Designing a minibinder against a YolD-like family protein

The surface that the binder covered was a mixed one: a helical stretch of the target bearing both greasy and polar side chains, and beside it a patch of short strands and loops. The target was a YolD-like family protein from an Acholeplasmataceae bacterium, possibly a single domain of it, and the binder was a helical minibinder of 93 residues. All structures and outcomes here were computed, so they are plausible predictions that no experiment has checked.

Target sequence: MPSKERRGKWQAFDALEGFKHSLKEAESERERIPRPTLLPDKIEEMNRIMQNALAEEKTLKITYYRDGYLNKAEGKIEKFDPAVNKIKIRGVGIKLRDIIDIEE

Starting binder sequence: ELEREISREAKKLYSKFEKLFARFMKKLKAGAGAAKKKKRLKKLIKANMLAFAFLMVREPDAKDREKLKKKRFKRFKEELEEEEEEEEEEEED

Predicted complex (target, then binder):
Amino acid sequence: MPSKERRGKWQAFDALEGFKHSLKEAESERERIPRPTLLPDKIEEMNRIMQNALAEEKTLKITYYRDGYLNKAEGKIEKFDPAVNKIKIRGVGIKLRDIIDIEE
Amino acid sequence: ELEREISREAKKLYSKFEKLFARFMKKLKAGAGAAKKKKRLKKLIKANMLAFAFLMVREPDAKDREKLKKKRFKRFKEELEEEEEEEEEEEED
């Protein structure tokens, strides 16, 4: 049972070389991507930002993954629906698991 | 499947959050600022429920989800006690 130390992750170097190409591709057409993998520290950071924003009614910029694409929503959290684990921002329902980035 | 399992677990925990919250609300007496205190406490429970759900939906291991439930519920209790202390401070002379 593999548990932890897989081979070293591919390094940022692959991402760096890909950035030049993705800049052009982003202007041309959207490509499907796999669901991003998030580090635990990133998840905890997003959790803190979201908690604070809900308590203080702050506007958030949320990036979320859906069907192979990244999408963005900006606004205050209007609702949290625990039955389906979604939040609502400006009428858009977003699954919590699909959130990959949060900024204030 | 995993998503449904997590949702069922979350519903049970939300019920525990609400019961604890109701007990604290019974301690809160009518008075100056009671409406503000009530509003703040309602925000607190929503924020804790959201924070809990956010972590839970990303944790596939049932044992680790159980640890998260215990830890977050304990923290919620502590935050309610801290809110009582902050309310006392906001009632400045």

In the starting design, the binder's second helix lay against the target's helical residues from I43 to L54, together with F80, L96 and R97. Its first helix reached the target's P82, N85 and K95. Each variant was made from the best design so far and compared with it. Replacements always refer to the binder, and because they came in pairs, their individual effects could only be inferred.

The first variant carried R40K/K71R, in the binder's second and third helices. Neither old residue had a steady contact with the target. Given these replacements, the variant was expected to bind about as well as the starting design. The new residues also stayed out of contact, although binder S7 gained a hydrogen bond to the backbone of target A83. Exchanging one positive side chain for another away from the interface probably mattered little, and the starting design was kept.

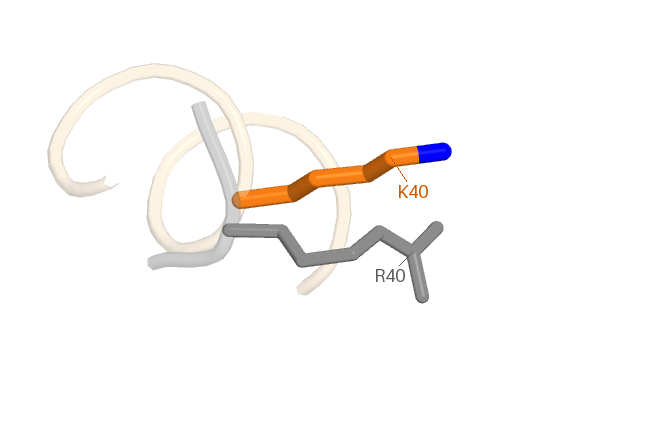
R40K, with no target residue near enough to draw; in the close-ups, old side chains are gray, new ones orange and target residues blue. Throughout, dashed lines are the polar contacts of just the one model drawn; a bond that most other predictions lack is treated as absent in the text.

Next came Y14I/R58M. Y14, in the first helix, had rested on target P82, while R58, in the second, had packed against target I43 and R97 and hydrogen-bonded to the backbone of L96 and I99. The predicted verdict was neutral, and the pair was not kept. I14 still touched P82. M58 lost the hydrogen bonds but kept the packing and reached target L38, so nonpolar contact may have made up the difference.

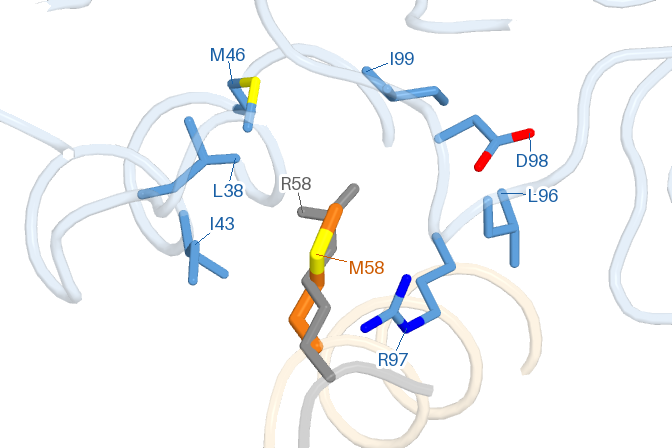
R58M near target L38, I43, L96, R97 and I99.

L50Q/R58L changed the same arginine along with L50, which had sat among target M50, L54, F80 and L96 in the middle of the second helix. The complex was predicted to be far looser than with the best design so far. The model could not place this binder reliably. Since position 58 had already accepted a nonpolar residue, the likelier cause was the polar amide of Q50 in a hydrophobic pocket.

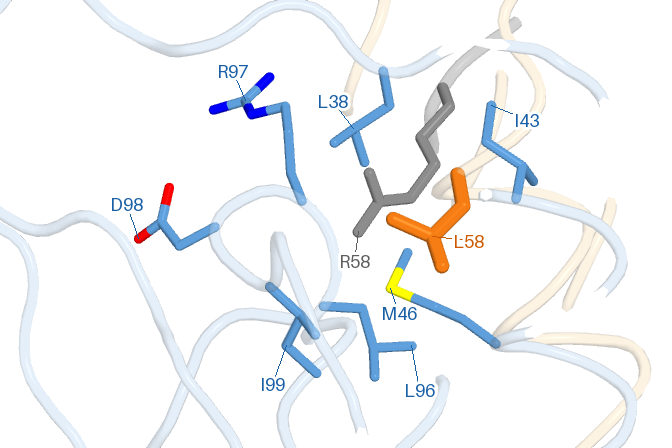
R58L near target I43, M46, L96, R97 and I99.

In L55F/R58E, the arginine was replaced together with L55, which had packed on target N47. The predicted effect on binding was strongly negative. No dependable complex emerged. The larger ring may have crowded the target's helix, or the glutamate may have been repelled by the nearby acidic target residues E44 and D98.

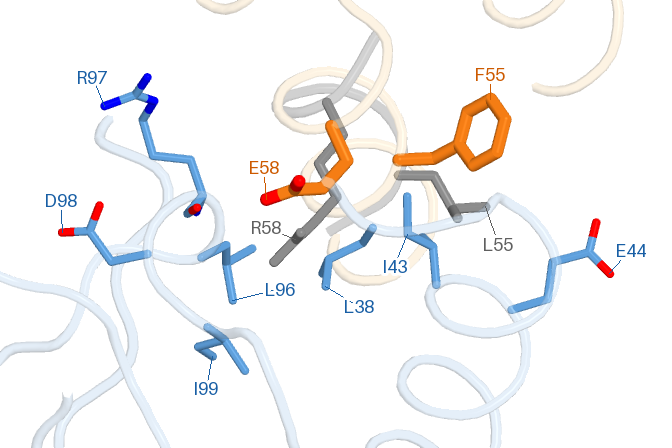
L55F/R58E near target I43, E44, R97 and D98.

A47F/L50Y introduced aromatic rings on neighboring turns of the second helix. A47 had only grazed target Q51 and L54, whereas L50 had occupied the hydrophobic pocket. The pair was predicted to make the binder far less potent. Its position on the target was uncertain. The added bulk may have held the helix off the surface, and a buried tyrosine hydroxyl would probably have lacked a partner.

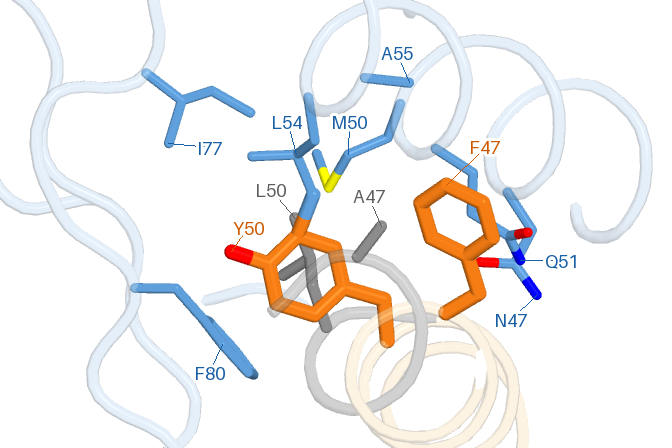
A47F/L50Y near target M50, Q51, L54 and F80.

Y14H/A53G altered the tyrosine on target P82 and an alanine that had packed on target F80. With these replacements, the variant was expected to fall far short of the best design so far. Again there was no trustworthy binding geometry. Glycine removes the methyl group and tends to destabilize helices, which made it a plausible cause, though the more polar histidine could have contributed.

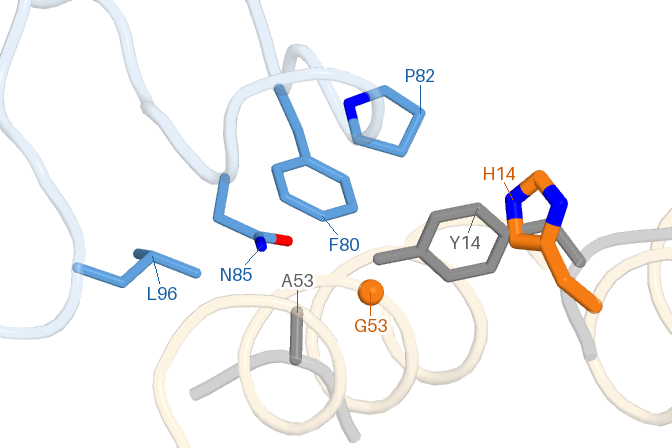
Y14H/A53G, superimposed on the earlier design's pose, near target F80, P82, N85 and L96.

Y14V/L50F revisited the contact with target P82 and the leucine in the pocket. The computed verdict was a loss. V14 still touched P82, and F50 packed on target M50, L54 and F80, reaching I87 in place of L96. Binder F54 lost its contact with target M50, while binder S7 gained a hydrogen bond to the A83 backbone of the target. The ring apparently fitted the pocket but may have disturbed its neighbor, and the smaller valine may also have carried a cost.

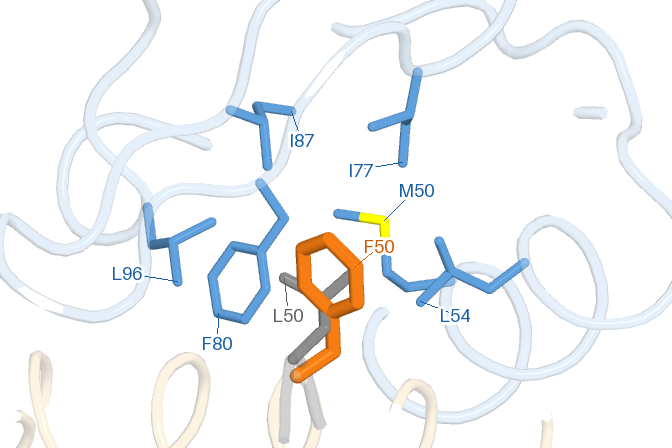
L50F among target M50, L54, F80, I87 and L96.

I6T/S7A lay near the start of the first helix. I6 had made no steady contact, and S7 had hydrogen-bonded to target N85. The modelled complex was about as tight as before, so the starting design remained in place. A7 only brushed the target from P82 to N85, and binder Y14 lost its packing on P82. However, T6 now hydrogen-bonded to N85, suggesting that a neighboring hydroxyl could take over the serine's role.

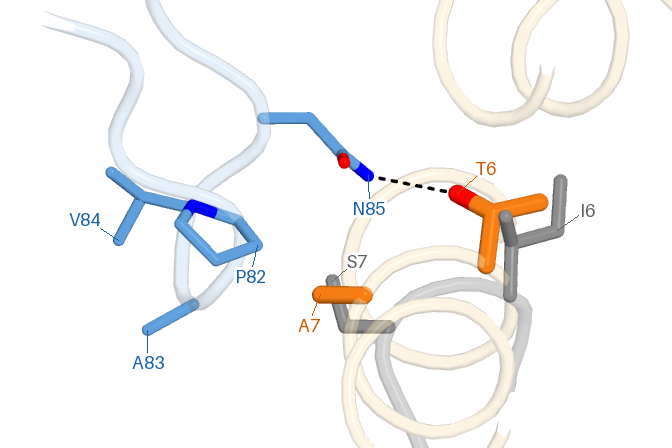
I6T/S7A beside target P82, A83, V84 and N85.

K43Q/L50E replaced the pocket leucine and a second-helix lysine that had formed a salt bridge with target E57. The effect on binding was predicted to be severely negative. The model found no convincing placement. Burying a carboxylate among hydrophobic residues is costly because it must shed its water, and removing the lysine's charge may have added to the damage.

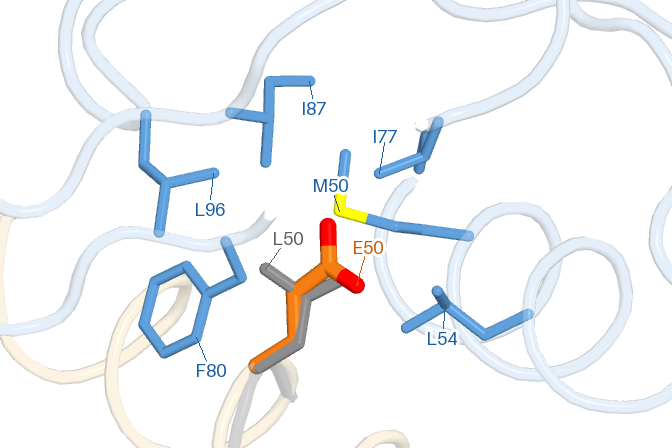
L50E among target M50, L54, F80 and L96.

F54Y/V57E changed further residues of the second helix. F54 had packed against target I43, M46, N47, M50, L96 and I99, and V57 against target N85, L96 and R97. The prediction was a binder much less potent than the best design so far. No reliable pose was available to inspect. Both replacements added polar groups where nonpolar side chains had packed, so either might have been responsible.

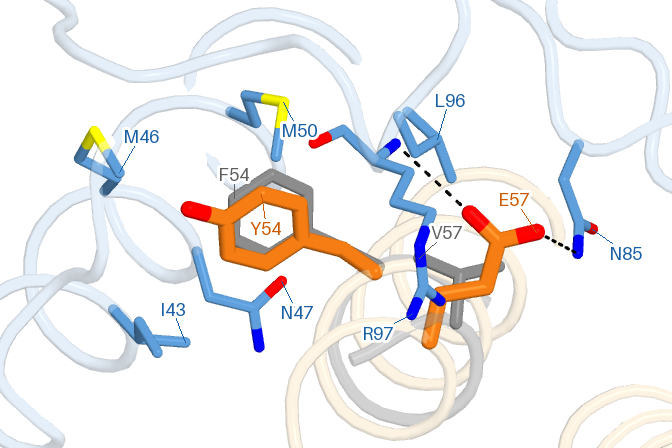
F54Y/V57E near target I43, M46, M50, N85, L96 and R97.

Y14F/R58N removed the hydroxyl from the ring on target P82 and shortened the residue that had reached target I43, R97 and the nearby backbone. Given this pair, the variant was expected to surpass the starting design, and it became the best design so far. F14 packed on target F80 as well as P82. N58 retained only the contact with I43, but the backbone of binder V57 gained a hydrogen bond to target R97. The more hydrophobic ring may have seated better, or the shorter side chain may have let the helix settle.

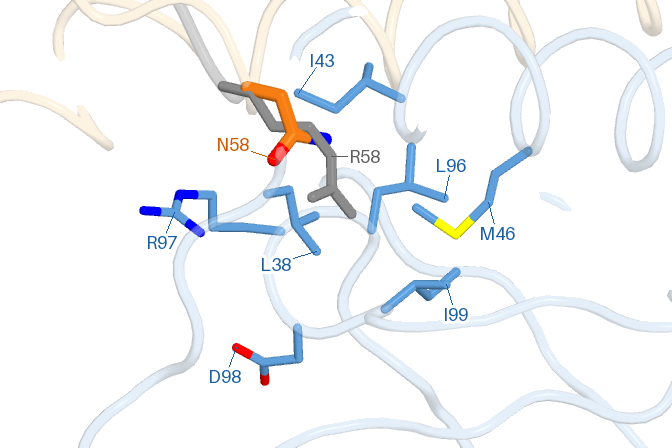
R58N near target I43, L96, R97 and I99.

On this new background came N48Y/F54H. N48, in the second helix, had scarcely met target Q51, while F54 had lain in the broad patch around target M46, M50 and L96. The predicted verdict was neutral, and neither replacement was kept. Y48 remained marginal. H54 preserved most of the packing and hydrogen-bonded to target N47, as did binder R72 and the backbone of binder A51. These bonds perhaps offset the cost of a more polar ring.

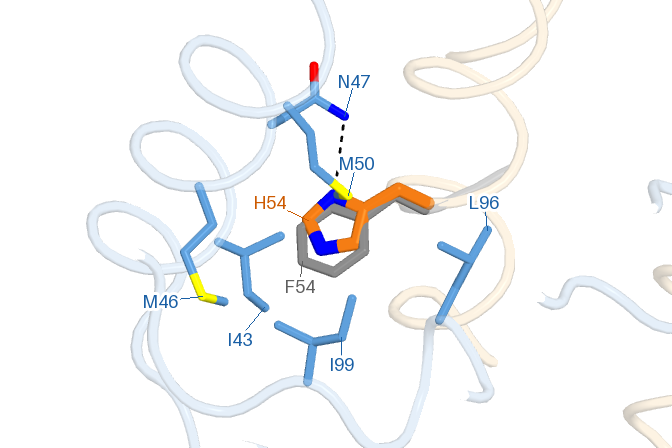
F54H among target I43, M46, N47, M50 and L96.

N48H/A51S changed residues that faced target Q51, which N48 had grazed and A51 had packed against. The complex was predicted to be tighter, and this variant became the best design so far. H48 made only faint contact with Q51 at this stage. S51 kept the packing and added a hydrogen bond to target N47. A small hydroxyl probably suited this polar part of the target's helix, although the histidine's share was unknown.

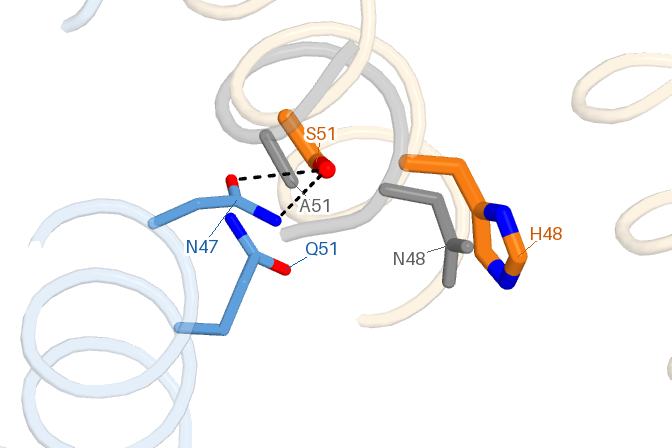
N48H/A51S beside target N47 and Q51.

F54Y/V57E was then tried on the updated design. F54 had packed on target I43, M46, N47, M50 and L96, and V57 on target N85, L96 and R97, with a backbone hydrogen bond to R97. The computed effect on binding was strongly negative. This time the contacts could be read: Y54 kept those of the phenylalanine, whereas E57 exchanged all of the valine's for a hydrogen bond to N85. Binder E3 also switched its salt bridge from target K95 to R97. The lost packing pointed to position 57 as the likelier problem.

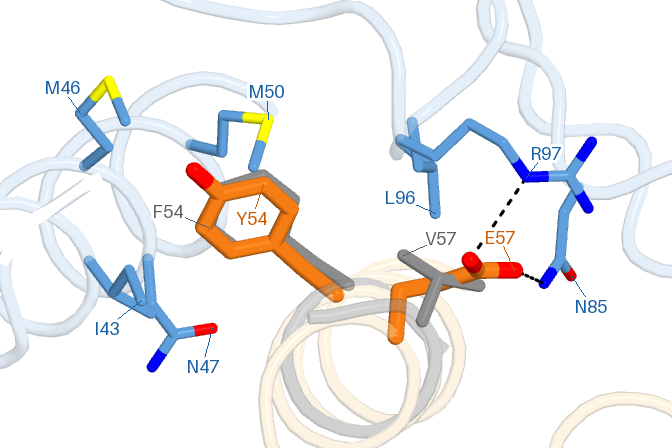
F54Y/V57E near target M46, N47, M50, N85, L96 and R97.

A47Y/V57D replaced the same valine and also A47, whose backbone had by now formed a hydrogen bond with target Q51. The pair was expected to leave the binder far less potent. Y47 kept that bond and packed on target L54 and A55. D57 hydrogen-bonded to target N85 and formed a salt bridge with R97, on which binder E3 now packed as well. Yet D57 lost target L96 and the backbone bond to R97. New polar contacts apparently could not replace the valine's fit, though the bulky tyrosine may have shared the blame.

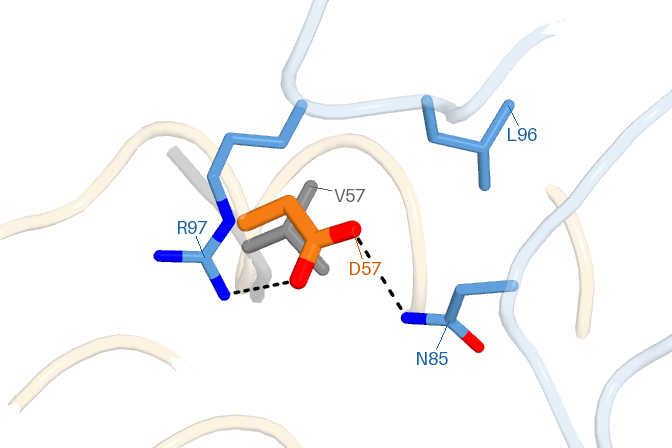
V57D beside target N85, L96 and R97.

F54R/N58D placed charges at the phenylalanine in the broad patch and at the asparagine that had touched target I43. With both, the variant was expected to bind far more weakly than the best design so far. The model gave no credible arrangement. A long, charged arginine probably suited the methionines and leucine of that patch poorly, and the aspartate may have been unfavorable too.

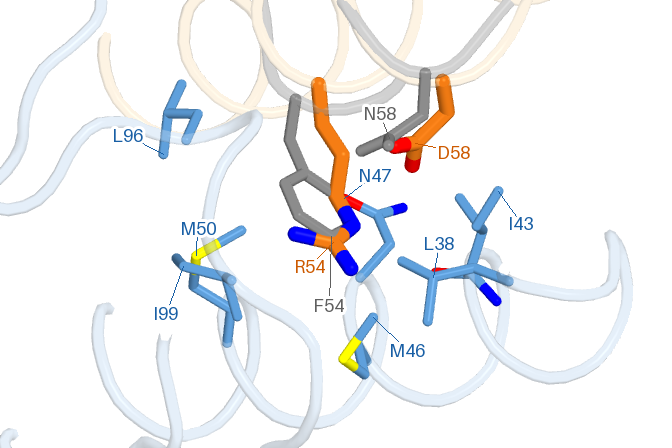
F54R/N58D, superimposed on the earlier design's pose, near target I43, M46, M50 and L96.

K11R/D93N involved a first-helix lysine that had packed on target A83 and the binder's terminal residue, which had no steady contact. The verdict from the model was neutral, and the pair was set aside. R11 kept the packing and added a hydrogen bond to the A83 backbone, while N93 stayed clear of the target. A bond at the edge of an interface competes with water, which may be why it brought no evident benefit.

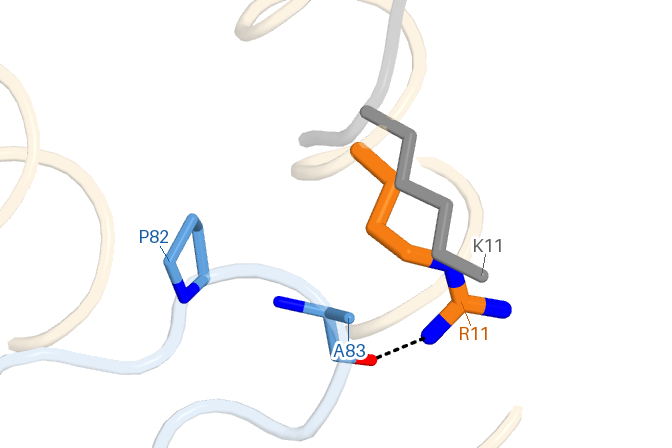
K11R beside target P82 and A83.

M49L/L55S changed second-helix residues that had packed on target P82 and N47, respectively. The complex was predicted to be looser than with the best design so far. L49 no longer packed on P82 and only skimmed target F80, while S55 traded its packing on N47 for a hydrogen bond. The loss of nonpolar contact at one or both positions likely outweighed that bond.

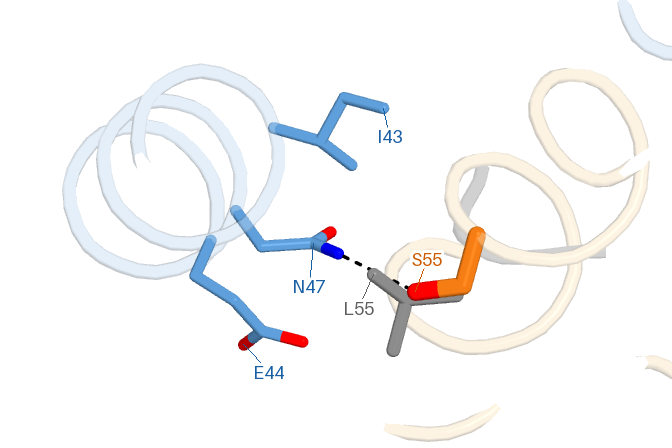
L55S near target I43, E44 and N47.

In K43R/A53S, the lysine had formed a salt bridge with target E57 and a hydrogen bond to the backbone of target A55, and the alanine had packed on target F80. The predicted effect on binding was positive, and both replacements were kept. R43 preserved the lysine's interactions and added packing on A55 and E57, while S53 still touched F80. Binder S7 gained hydrogen bonds to the backbone of target P82 and A83 and packed on A83, although binder M49 lost P82. The broader arginine head group may have helped, as may the closer engagement of the first helix.

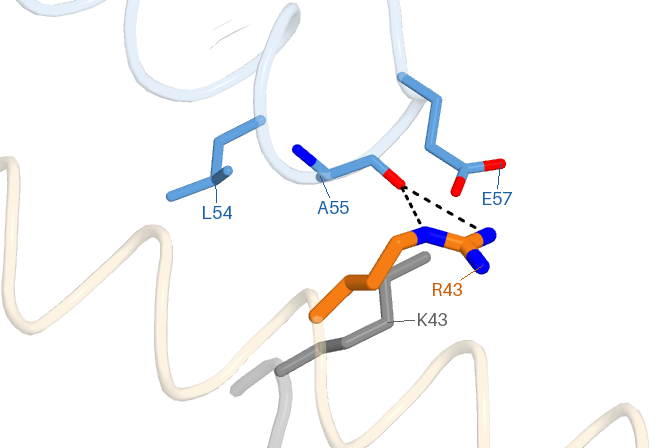
K43R beside target L54, A55 and E57.

That variant was the best design overall. It carried Y14F/K43R/N48H/A51S/A53S/R58N and was predicted to bind far better than the starting design, with a confidently modelled interface. In it, binder H48 and R72 both hydrogen-bonded to target Q51.

Final binder sequence: ELEREISREAKKLFSKFEKLFARFMKKLKAGAGAAKKKKRLKRLIKAHMLSFSFLMVNEPDAKDREKLKKKRFKRFKEELEEEEEEEEEEEED

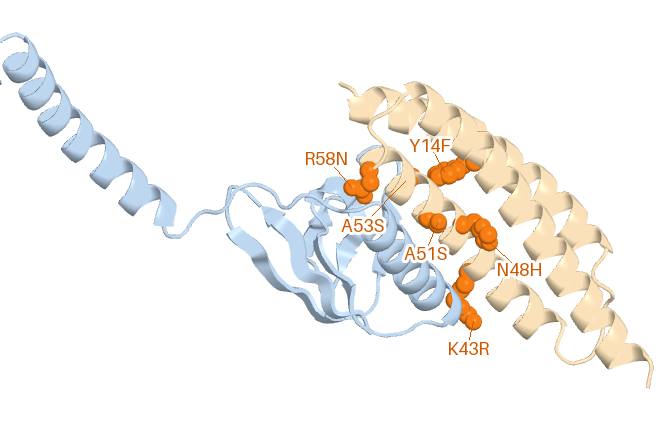
The whole final complex, with the target pale blue, the binder pale orange and the side chains that differ from the start as orange spheres.

Taken together, the predictions favored a nonpolar core on the binder's second helix. Leucine was preferred at position 50, against target M50, L54, F80 and L96, and valine at 57, against target L96 and R97. Position 54 suited a ring against target I43, M46 and M50, with phenylalanine retained and histidine apparently tolerated. Phenylalanine at 14 covered target F80 and P82, and leucine at 55 rested on target N47.

Around that core, the predictions favored small residues at binder positions 47, 51 and 53, with serine at 51 bonding to target N47. They also favored arginine at 43 facing target E57, and a hydroxyl at 6 or 7 facing target N85. Histidine at 48 and asparagine at 58 belonged to favored pairs, though position 58 also accepted arginine and methionine. Predicted binding fell in variants with polar or aromatic residues at 50, arginine or tyrosine at 54, acids at 57 or 58, large rings at 47, phenylalanine or serine at 55, or glycine at 53. Each was tested only alongside another replacement, but the pattern suggested avoiding them, and adding polar contacts only where the hydrophobic packing stayed intact.